The target is ferredoxin/adrenodoxin from Anaeramoeba flamelloides, a member of a family of small iron-sulfur electron carriers.

Target sequence: MLSIVSSNLKKSKLSGLNIPKRFLEVFVHDKEGNKHAIEFEEGDTLFEAVENAGHSFIPGSCNGGIACGECVVFVPEGQMENVSELEEDEKDCMEATGTTHPSARLACGLILDEDSEGIEFKLK

The binder is a 126-residue nanobody, starting from: QVQLVESGGGLVQAGGSLRLSCAASGNIRSYYIVGWYRQTPGSQRELVATIILRRSRPAGNTNYVDSVKGRFTISGDNAKNTVYLQMSSLKPEDTAVYYCNLPQYGIGGSGAEEYWGQGTQVTVSS

Here is the predicted structure of the unmutated complex.
Amino acid sequence: MLSIVSSNLKKSKLSGLNIPKRFLEVFVHDKEGNKHAIEFEEGDTLFEAVENAGHSFIPGSCNGGIACGECVVFVPEGQMENVSELEEDEKDCMEATGTTHPSARLACGLILDEDSEGIEFKLK
Amino acid sequence: QVQLVESGGGLVQAGGSLRLSCAASGNIRSYYIVGWYRQTPGSQRELVATIILRRSRPAGNTNYVDSVKGRFTISGDNAKNTVYLQMSSLKPEDTAVYYCNLPQYGIGGSGAEEYWGQGTQVTVSS
């Protein structure tokens, strides 16, 4: 069974460069425990990557604006150094909405790159 | 809220070298993509090279348009929030105003509000 269809239209942040597309992916375990393989481009947020893959299982009433605090995922132990640093706006949003778990991140503030490949996030 | 200032342009003979600088200031995130662009009168800006900057990790992937591969090198100094474009083996067709920008900054890659500075002129004489 195919996990994710890579034919979804994505806005490429590097359009105009003659670069072969690299096959990078992460995994997200949704609330029901289903594991989704999510292709991404370097620089995508996790929220964007899941939307680009055609899914809507990550909640976010602010549509990725780092405001609602709903898109909480957990980073596996030992992988925090392989994701983007926690910025002040994301930290403030989590504090304001009651998220205190040390491995928690907002998917809309978590930026993916080659160091993130293969990470298995878990949706709260 | 981010300002980008380009410098280092000038007049150079074909085959020569120049190093451009892009100094970033303001509310800069710990992860961002910087692009060098160039534009000639009457044309759209074209992306020339990109680099990924990460405050607590070494700089990430670099990418180049085919016409400059092997001649141009993009690099970054995370401590100074500065990106460089080392240009070698310059050709008259490299003549343009060079700009830097942040194609990945913010939601949808436009968090800098599509800000474009004055740029820096590079003129390559034959």

The target site includes helix residues L9, K13, E48, E51, D89, E114 and D115, strand residue I111, and loops carrying E42, G43, N63 to G65, E85, E87 and D113. Numbering is sequential along each chain, not by an antibody scheme. All structures and outcomes are computed rather than measured, with effects drawn from comparing modelled interfaces. Each design is made from, and judged against, the best so far, called the baseline.

Q: Do S30T and Y31W, in CDR1, enhance binding?

A: No, they reduce predicted binding. Neither the starting nanobody nor this bulkier version docks reliably, so contacts cannot explain the decline.

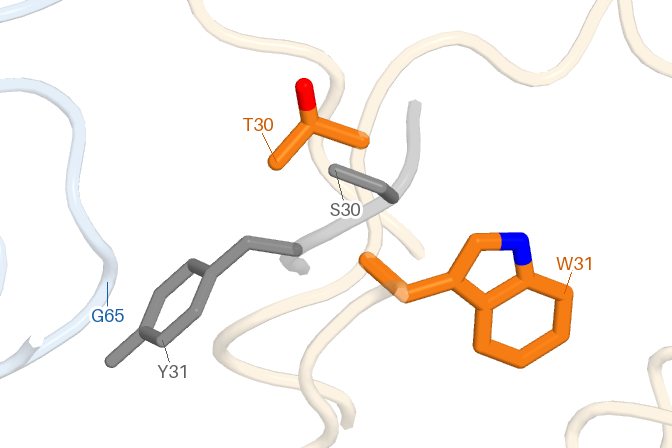
S30T and Y31W near target G65, with the old binder laid onto the new pose, old side chains gray, new ones orange and target residues blue. These views use one predicted model apiece and draw its polar contacts as dashes; some don't hold up in repeat predictions, and the text doesn't count them.

Q: Should I prioritize T50V with I52L, in CDR2?

A: No, predicted binding falls. One change removes a hydroxyl and the other moves a branch point, but the binder's placement stays uncertain.

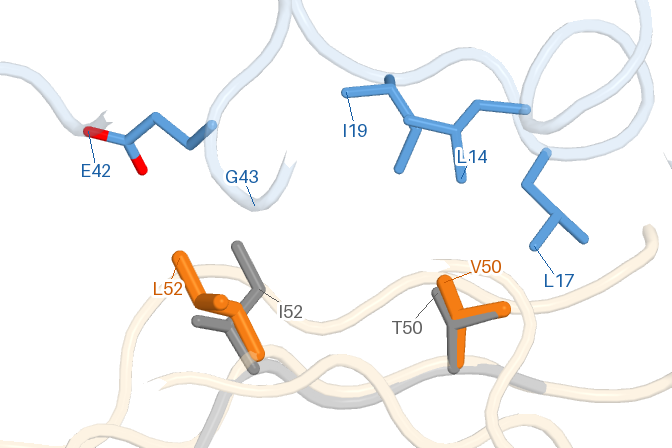
T50V and I52L, overlaid near target L14, L17, I19, E42 and G43.

Q: Verdict on P103E, in CDR3?

A: Detrimental, as modelled. Trading rigid proline for a flexible acid yields no dependable interface to interpret.

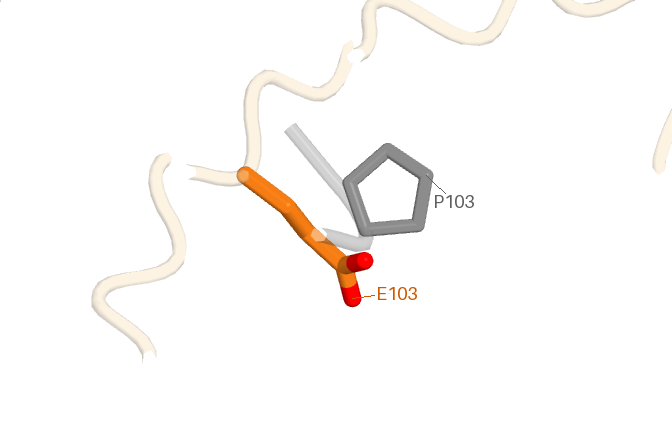
P103E, overlaid, with no target residue close enough to draw.

Q: I'm planning to introduce S30A. What happens to binding?

A: It is predicted to decrease. Removing this CDR1 hydroxyl leaves the docking unresolved and the cause unknown.

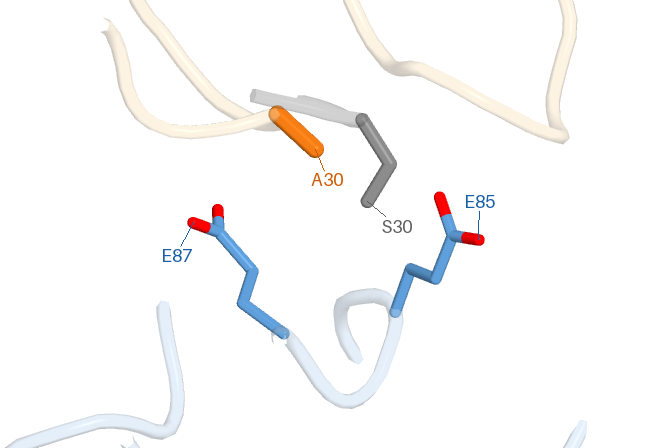
S30A near target E85 and E87.

Q: Evaluate I107D: better binder, worse binder, or equivalent?

A: A worse binder, by prediction. An acid replaces a hydrophobic CDR3 side chain, and again no trustworthy contacts emerge.

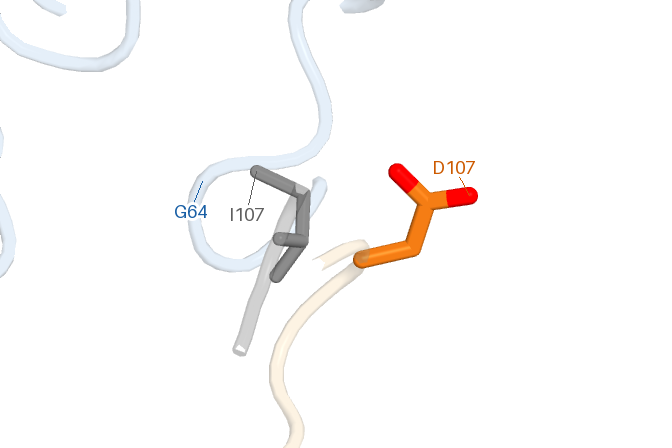
I107D near target G64.

Q: If we introduce S30A, R54T, R55H and R57K, should we expect improvement?

A: No, expect a decline. CDR2 loses much of its positive charge, which may be unhelpful against an acidic site, though there is no settled pose to support that inference.

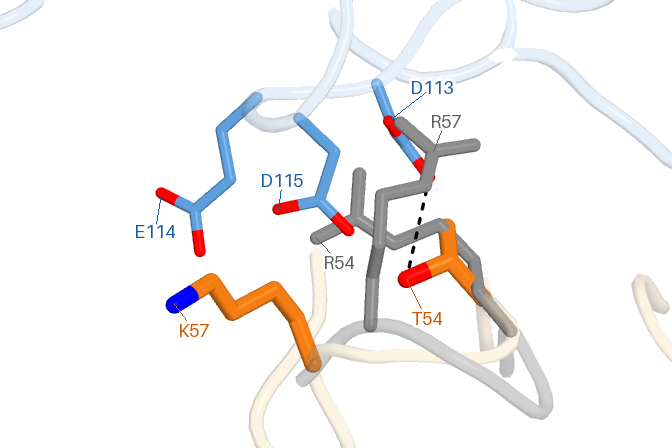
R57K and R54T, overlaid near target D113, E114 and D115.

Q: Does combining S30A, P103E, Y105K and S110R enhance binding?

A: Yes, predicted binding improves greatly, and this becomes the baseline. A definite pose appears. In CDR1, A30 rests against target E85 and E87 and hydrogen-bonds to E87 through its backbone. In CDR3, E103 grazes target K13, K105 forms a salt bridge with target E48 while lying against I111, and R110 meets target G65.

Lysine plausibly suits its spot by offering a charged tip to the acid and a hydrocarbon stem to the isoleucine. S30A and P103E each hurt alone, so the gain presumably needs one or both new basic residues, or the combination; no single change can be credited.

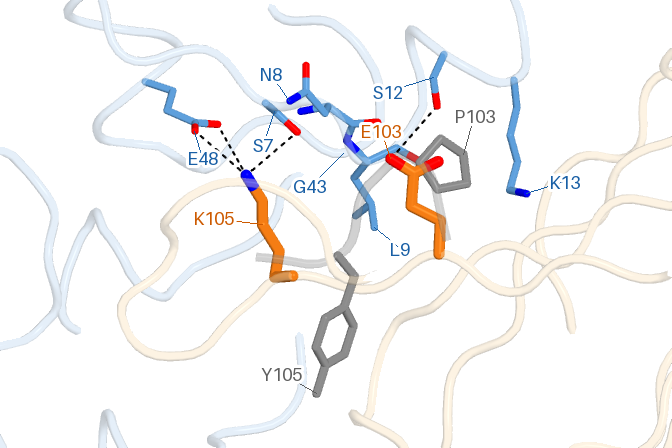
Y105K and P103E near target L9, K13, G43 and E48.

Q: Should I prioritize Y31W on this baseline?

A: Yes, predicted binding rises sharply, and the change is kept. Binder Y31 sits against target G43, I111 and D113. W31 retains those contacts, reaches E42 and hydrogen-bonds to D113, although binder A30 loses touch with target E85. The larger ring and its NH donor seem to fit this patch better. The same change fares poorly alongside S30T in the starting nanobody, so context appears to matter.

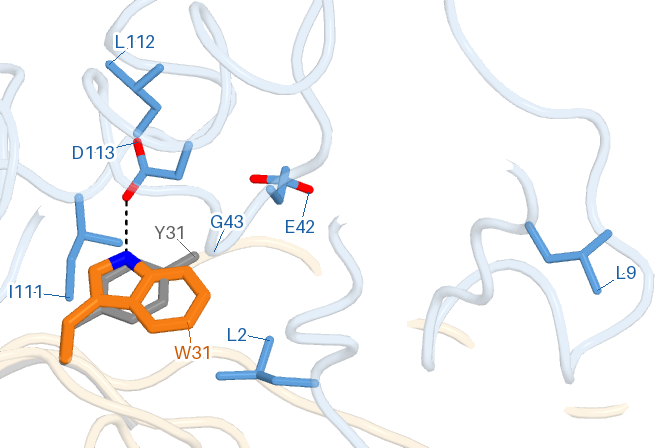
Y31W near target E42, G43, I111 and D113.

Q: Verdict on R54Y with A112G?

A: Strongly detrimental in the prediction, with no reliable pose left. In the baseline, CDR2's R54 forms salt bridges with target D113 and D115, whereas CDR3's A112 only brushes target I4. The lost charge pairing is the likelier cause, but the changes are not tested separately.

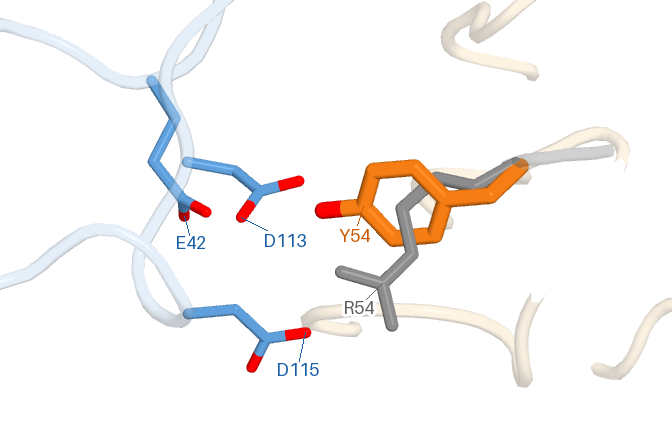
R54Y, laid onto the earlier pose near target E42, D113 and D115.

Q: I'm planning W31Y and E103K. What happens to binding?

A: Computed binding drops steeply. Back as tyrosine, position 31 loses target E42 and the hydrogen bond to D113. Binder E103, salt-bridged to target K13 in this baseline, becomes a lysine that merely skims L14, perhaps because like charges repel. The pose shifts: binder A30 regains target E85, but binder R57 and N101 lose hydrogen bonds to the target's V83 backbone and K13, respectively. Both changes may contribute.

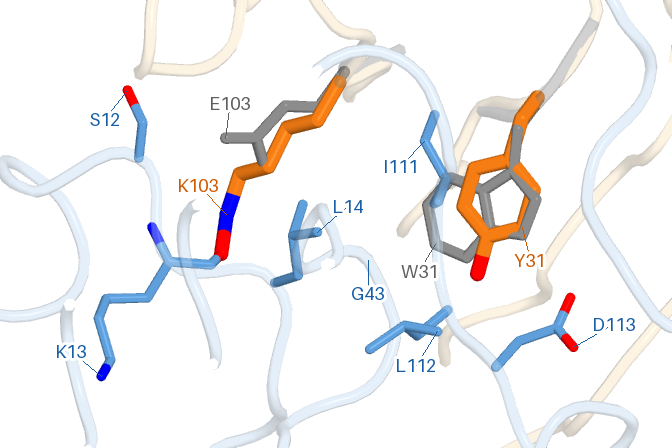
W31Y and E103K near target K13, L14, G43, I111 and D113.

Q: Evaluate A30G, G35R, R57G and E114P together: better, worse, or equivalent?

A: Much worse, as modelled, and the docking becomes uncertain. In the baseline, binder R57 pairs with target D113 and D115 and hydrogen-bonds to the backbone of E81 and V83, a reach glycine lacks. Binder A30 contacts target E87, G35 lightly touches target K13, and the binder's own E114 has no lasting contact. Losing R57 is a plausible cause, but so is placing a bulky cation beside K13.

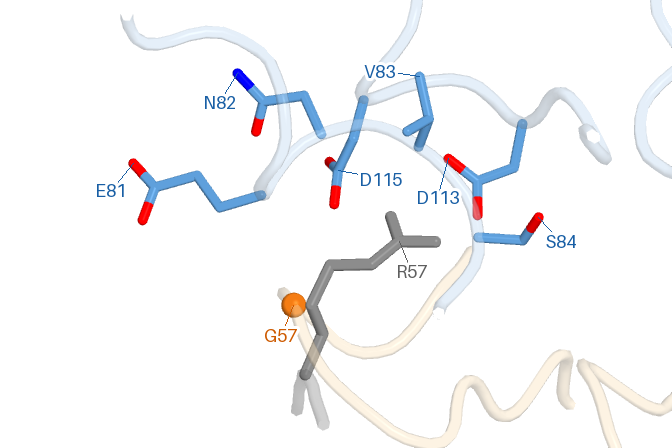
R57G, laid onto the earlier pose near target E81, V83, D113 and D115.

Q: If we introduce G111E, should we expect improvement?

A: No, expect no meaningful change, so the baseline stands. Neither residue at this CDR3 position holds on to the target, which may explain the tolerance. The pose shifts and binder R57 loses its hydrogen bond to the target's V83 backbone, at no evident cost.

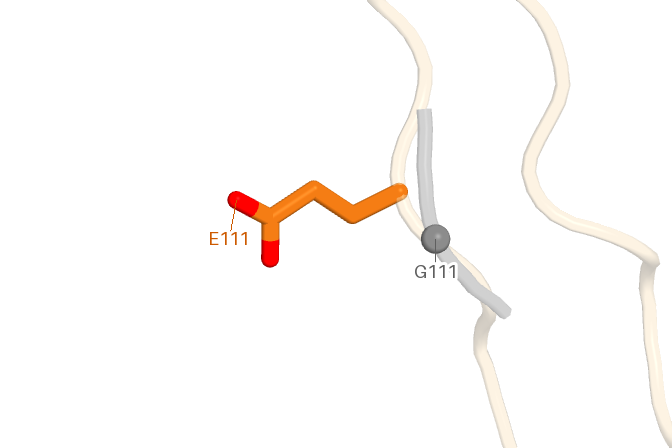
G111E, overlaid, with no target residue near enough to show.

Q: Does E103I with R110K enhance binding?

A: No, it greatly reduces predicted binding, and the pose is no longer dependable. Isoleucine cannot replace E103's salt bridge to target K13. Lysine keeps the charge of R110, which only grazes target G65, but lacks arginine's broad hydrogen-bonding head. Either loss could matter.

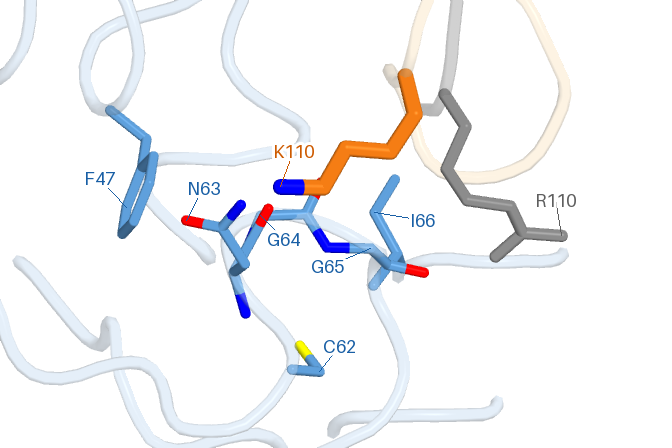
R110K, laid onto the earlier pose near target F47, N63, G64 and G65.

Q: Should I prioritize R110L?

A: No, predicted binding falls a long way. With hydrophobic leucine here, the binder has no clear placement. This single change shows that R110 matters, although its faint contact with target G65 does not explain why.

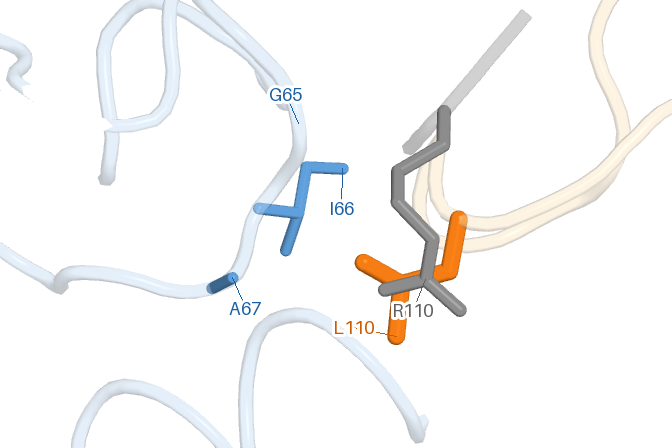
R110L near target G65, I66 and A67.

Q: Verdict on R110G?

A: Highly detrimental, by computation. Removing the side chain beside target G65 also leaves the docking unresolved. Leucine's shape is therefore unlikely to be the whole problem, and arginine's charge, reach or hydrogen bonding is probably missed in both designs.

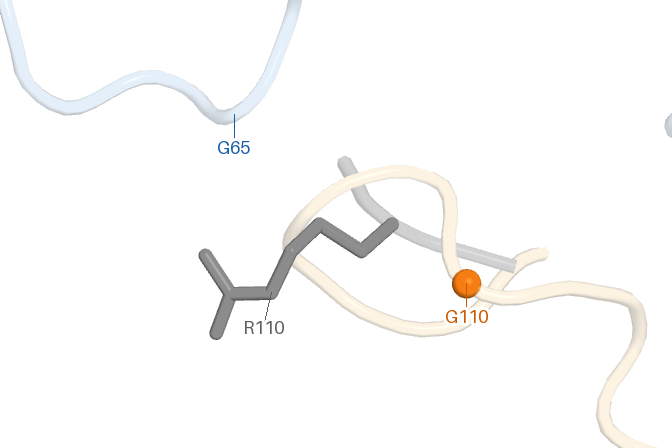
R110G, laid onto the earlier pose near target G65.

Q: I'm planning S56H, R57N, N101W and A112V. What happens to binding?

A: It is predicted to decrease substantially, and the pose shifts. In CDR2, position 56 trades a hydrogen bond with target E85 for contact with T45 and I111. Position 57 gives up its salt bridges and backbone partners to touch and hydrogen-bond with target E48. In CDR3, W101 loses the hydrogen bond to target K13, and V112 the light touch on I4. Binder R29 also loses its salt bridges to target E87 and D89. The new contacts apparently cannot repay the lost charge pairs.

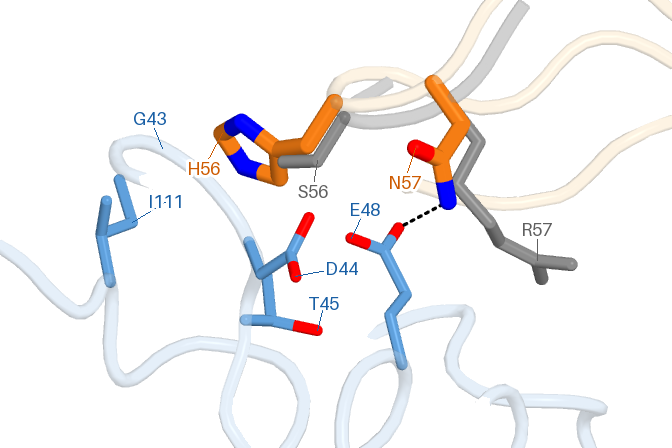
R57N and S56H, overlaid near target T45, E48 and I111.

Q: Evaluate L53R with G109K: better, worse, or equivalent?

A: A better predicted binder, and both changes join the baseline. Position 53 in CDR2 has no persistent target contact before or after. In CDR3, G109 skims target G64, I66 and D89, while K109 skims only G65. Elsewhere, binder A30 regains target E85 and R110 gains a hydrogen bond to target N63, while R57 loses its bond to the target's V83 backbone. The benefit may be indirect, through loop positioning or general attraction to an acidic surface, and cannot be assigned to either change.

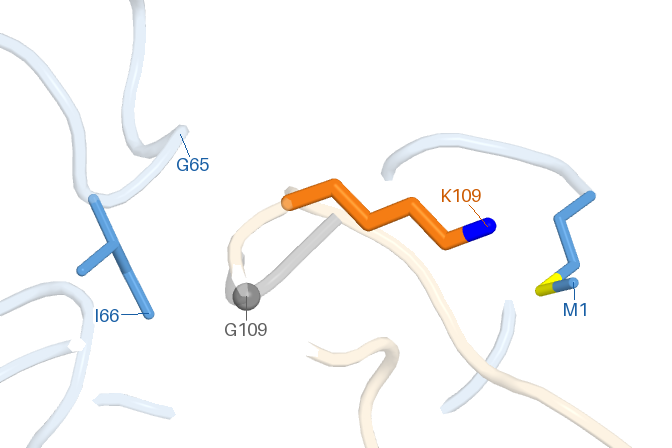
G109K near target M1, G65 and I66.

Q: If we introduce R110P, should we expect improvement?

A: No, expect a decline. In this baseline, R110 forms a salt bridge with target E51, hydrogen-bonds to N63's side chain and backbone, and lies against G64. Proline, with neither charge nor hydrogen-bond donors, only brushes target N63 to G65. Binder G108 also loses its backbone hydrogen bond to target D89, perhaps because proline constrains the loop.

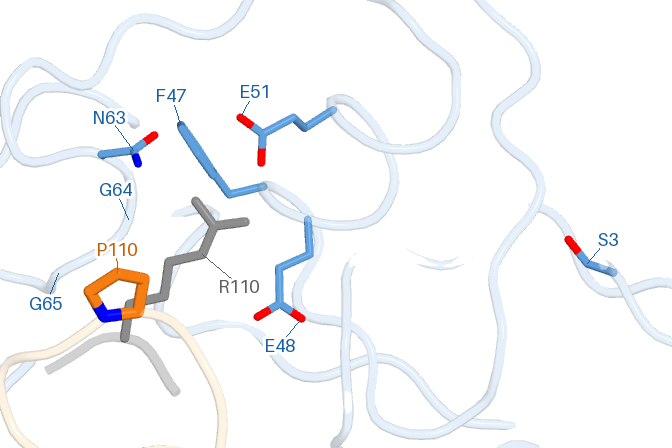
R110P near target E51, N63, G64 and G65.

The best design carries S30A, Y31W, L53R, P103E, Y105K, G109K and S110R. It is predicted to bind far better than the start, with a confidently modelled interface.

Final sequence: QVQLVESGGGLVQAGGSLRLSCAASGNIRAWYIVGWYRQTPGSQRELVATIIRRRSRPAGNTNYVDSVKGRFTISGDNAKNTVYLQMSSLKPEDTAVYYCNLEQKGIGKRGAEEYWGQGTQVTVSS

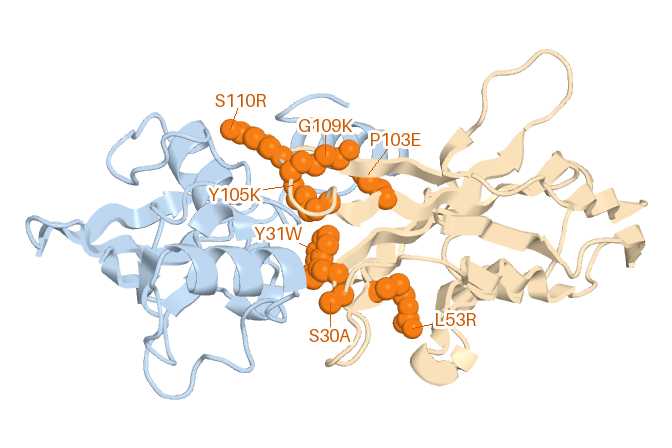
The final complex, with the target pale blue, the binder pale orange and side chains that differ from the start as orange spheres.

The predictions favor a binder that meets this target's acids with long, positive side chains from every CDR. Binder R29 pairs with target E87 and D89, R55 with E85 and E87, R54 and R57 with D113 and D115, and K105 with E48. At binder position 110, arginine reaches target E51 and N63 and outperforms leucine, glycine and proline.

They also favor tryptophan over tyrosine at binder position 31, covering target G43 and I111 and hydrogen-bonding to D113. Smaller binder residues complete the fit: A30 against target E85 and E87, I52 against E42, polar S56 and N61 bonding to nearby acids, and G108's backbone bonding to D89. Binder E103 ends up against target L9 and seems worth keeping, though it is never replaced alone.

The predictions argue against replacing R110 and, less directly, against stripping arginines from CDR2, since every design that does so fares worse, always with other changes alongside.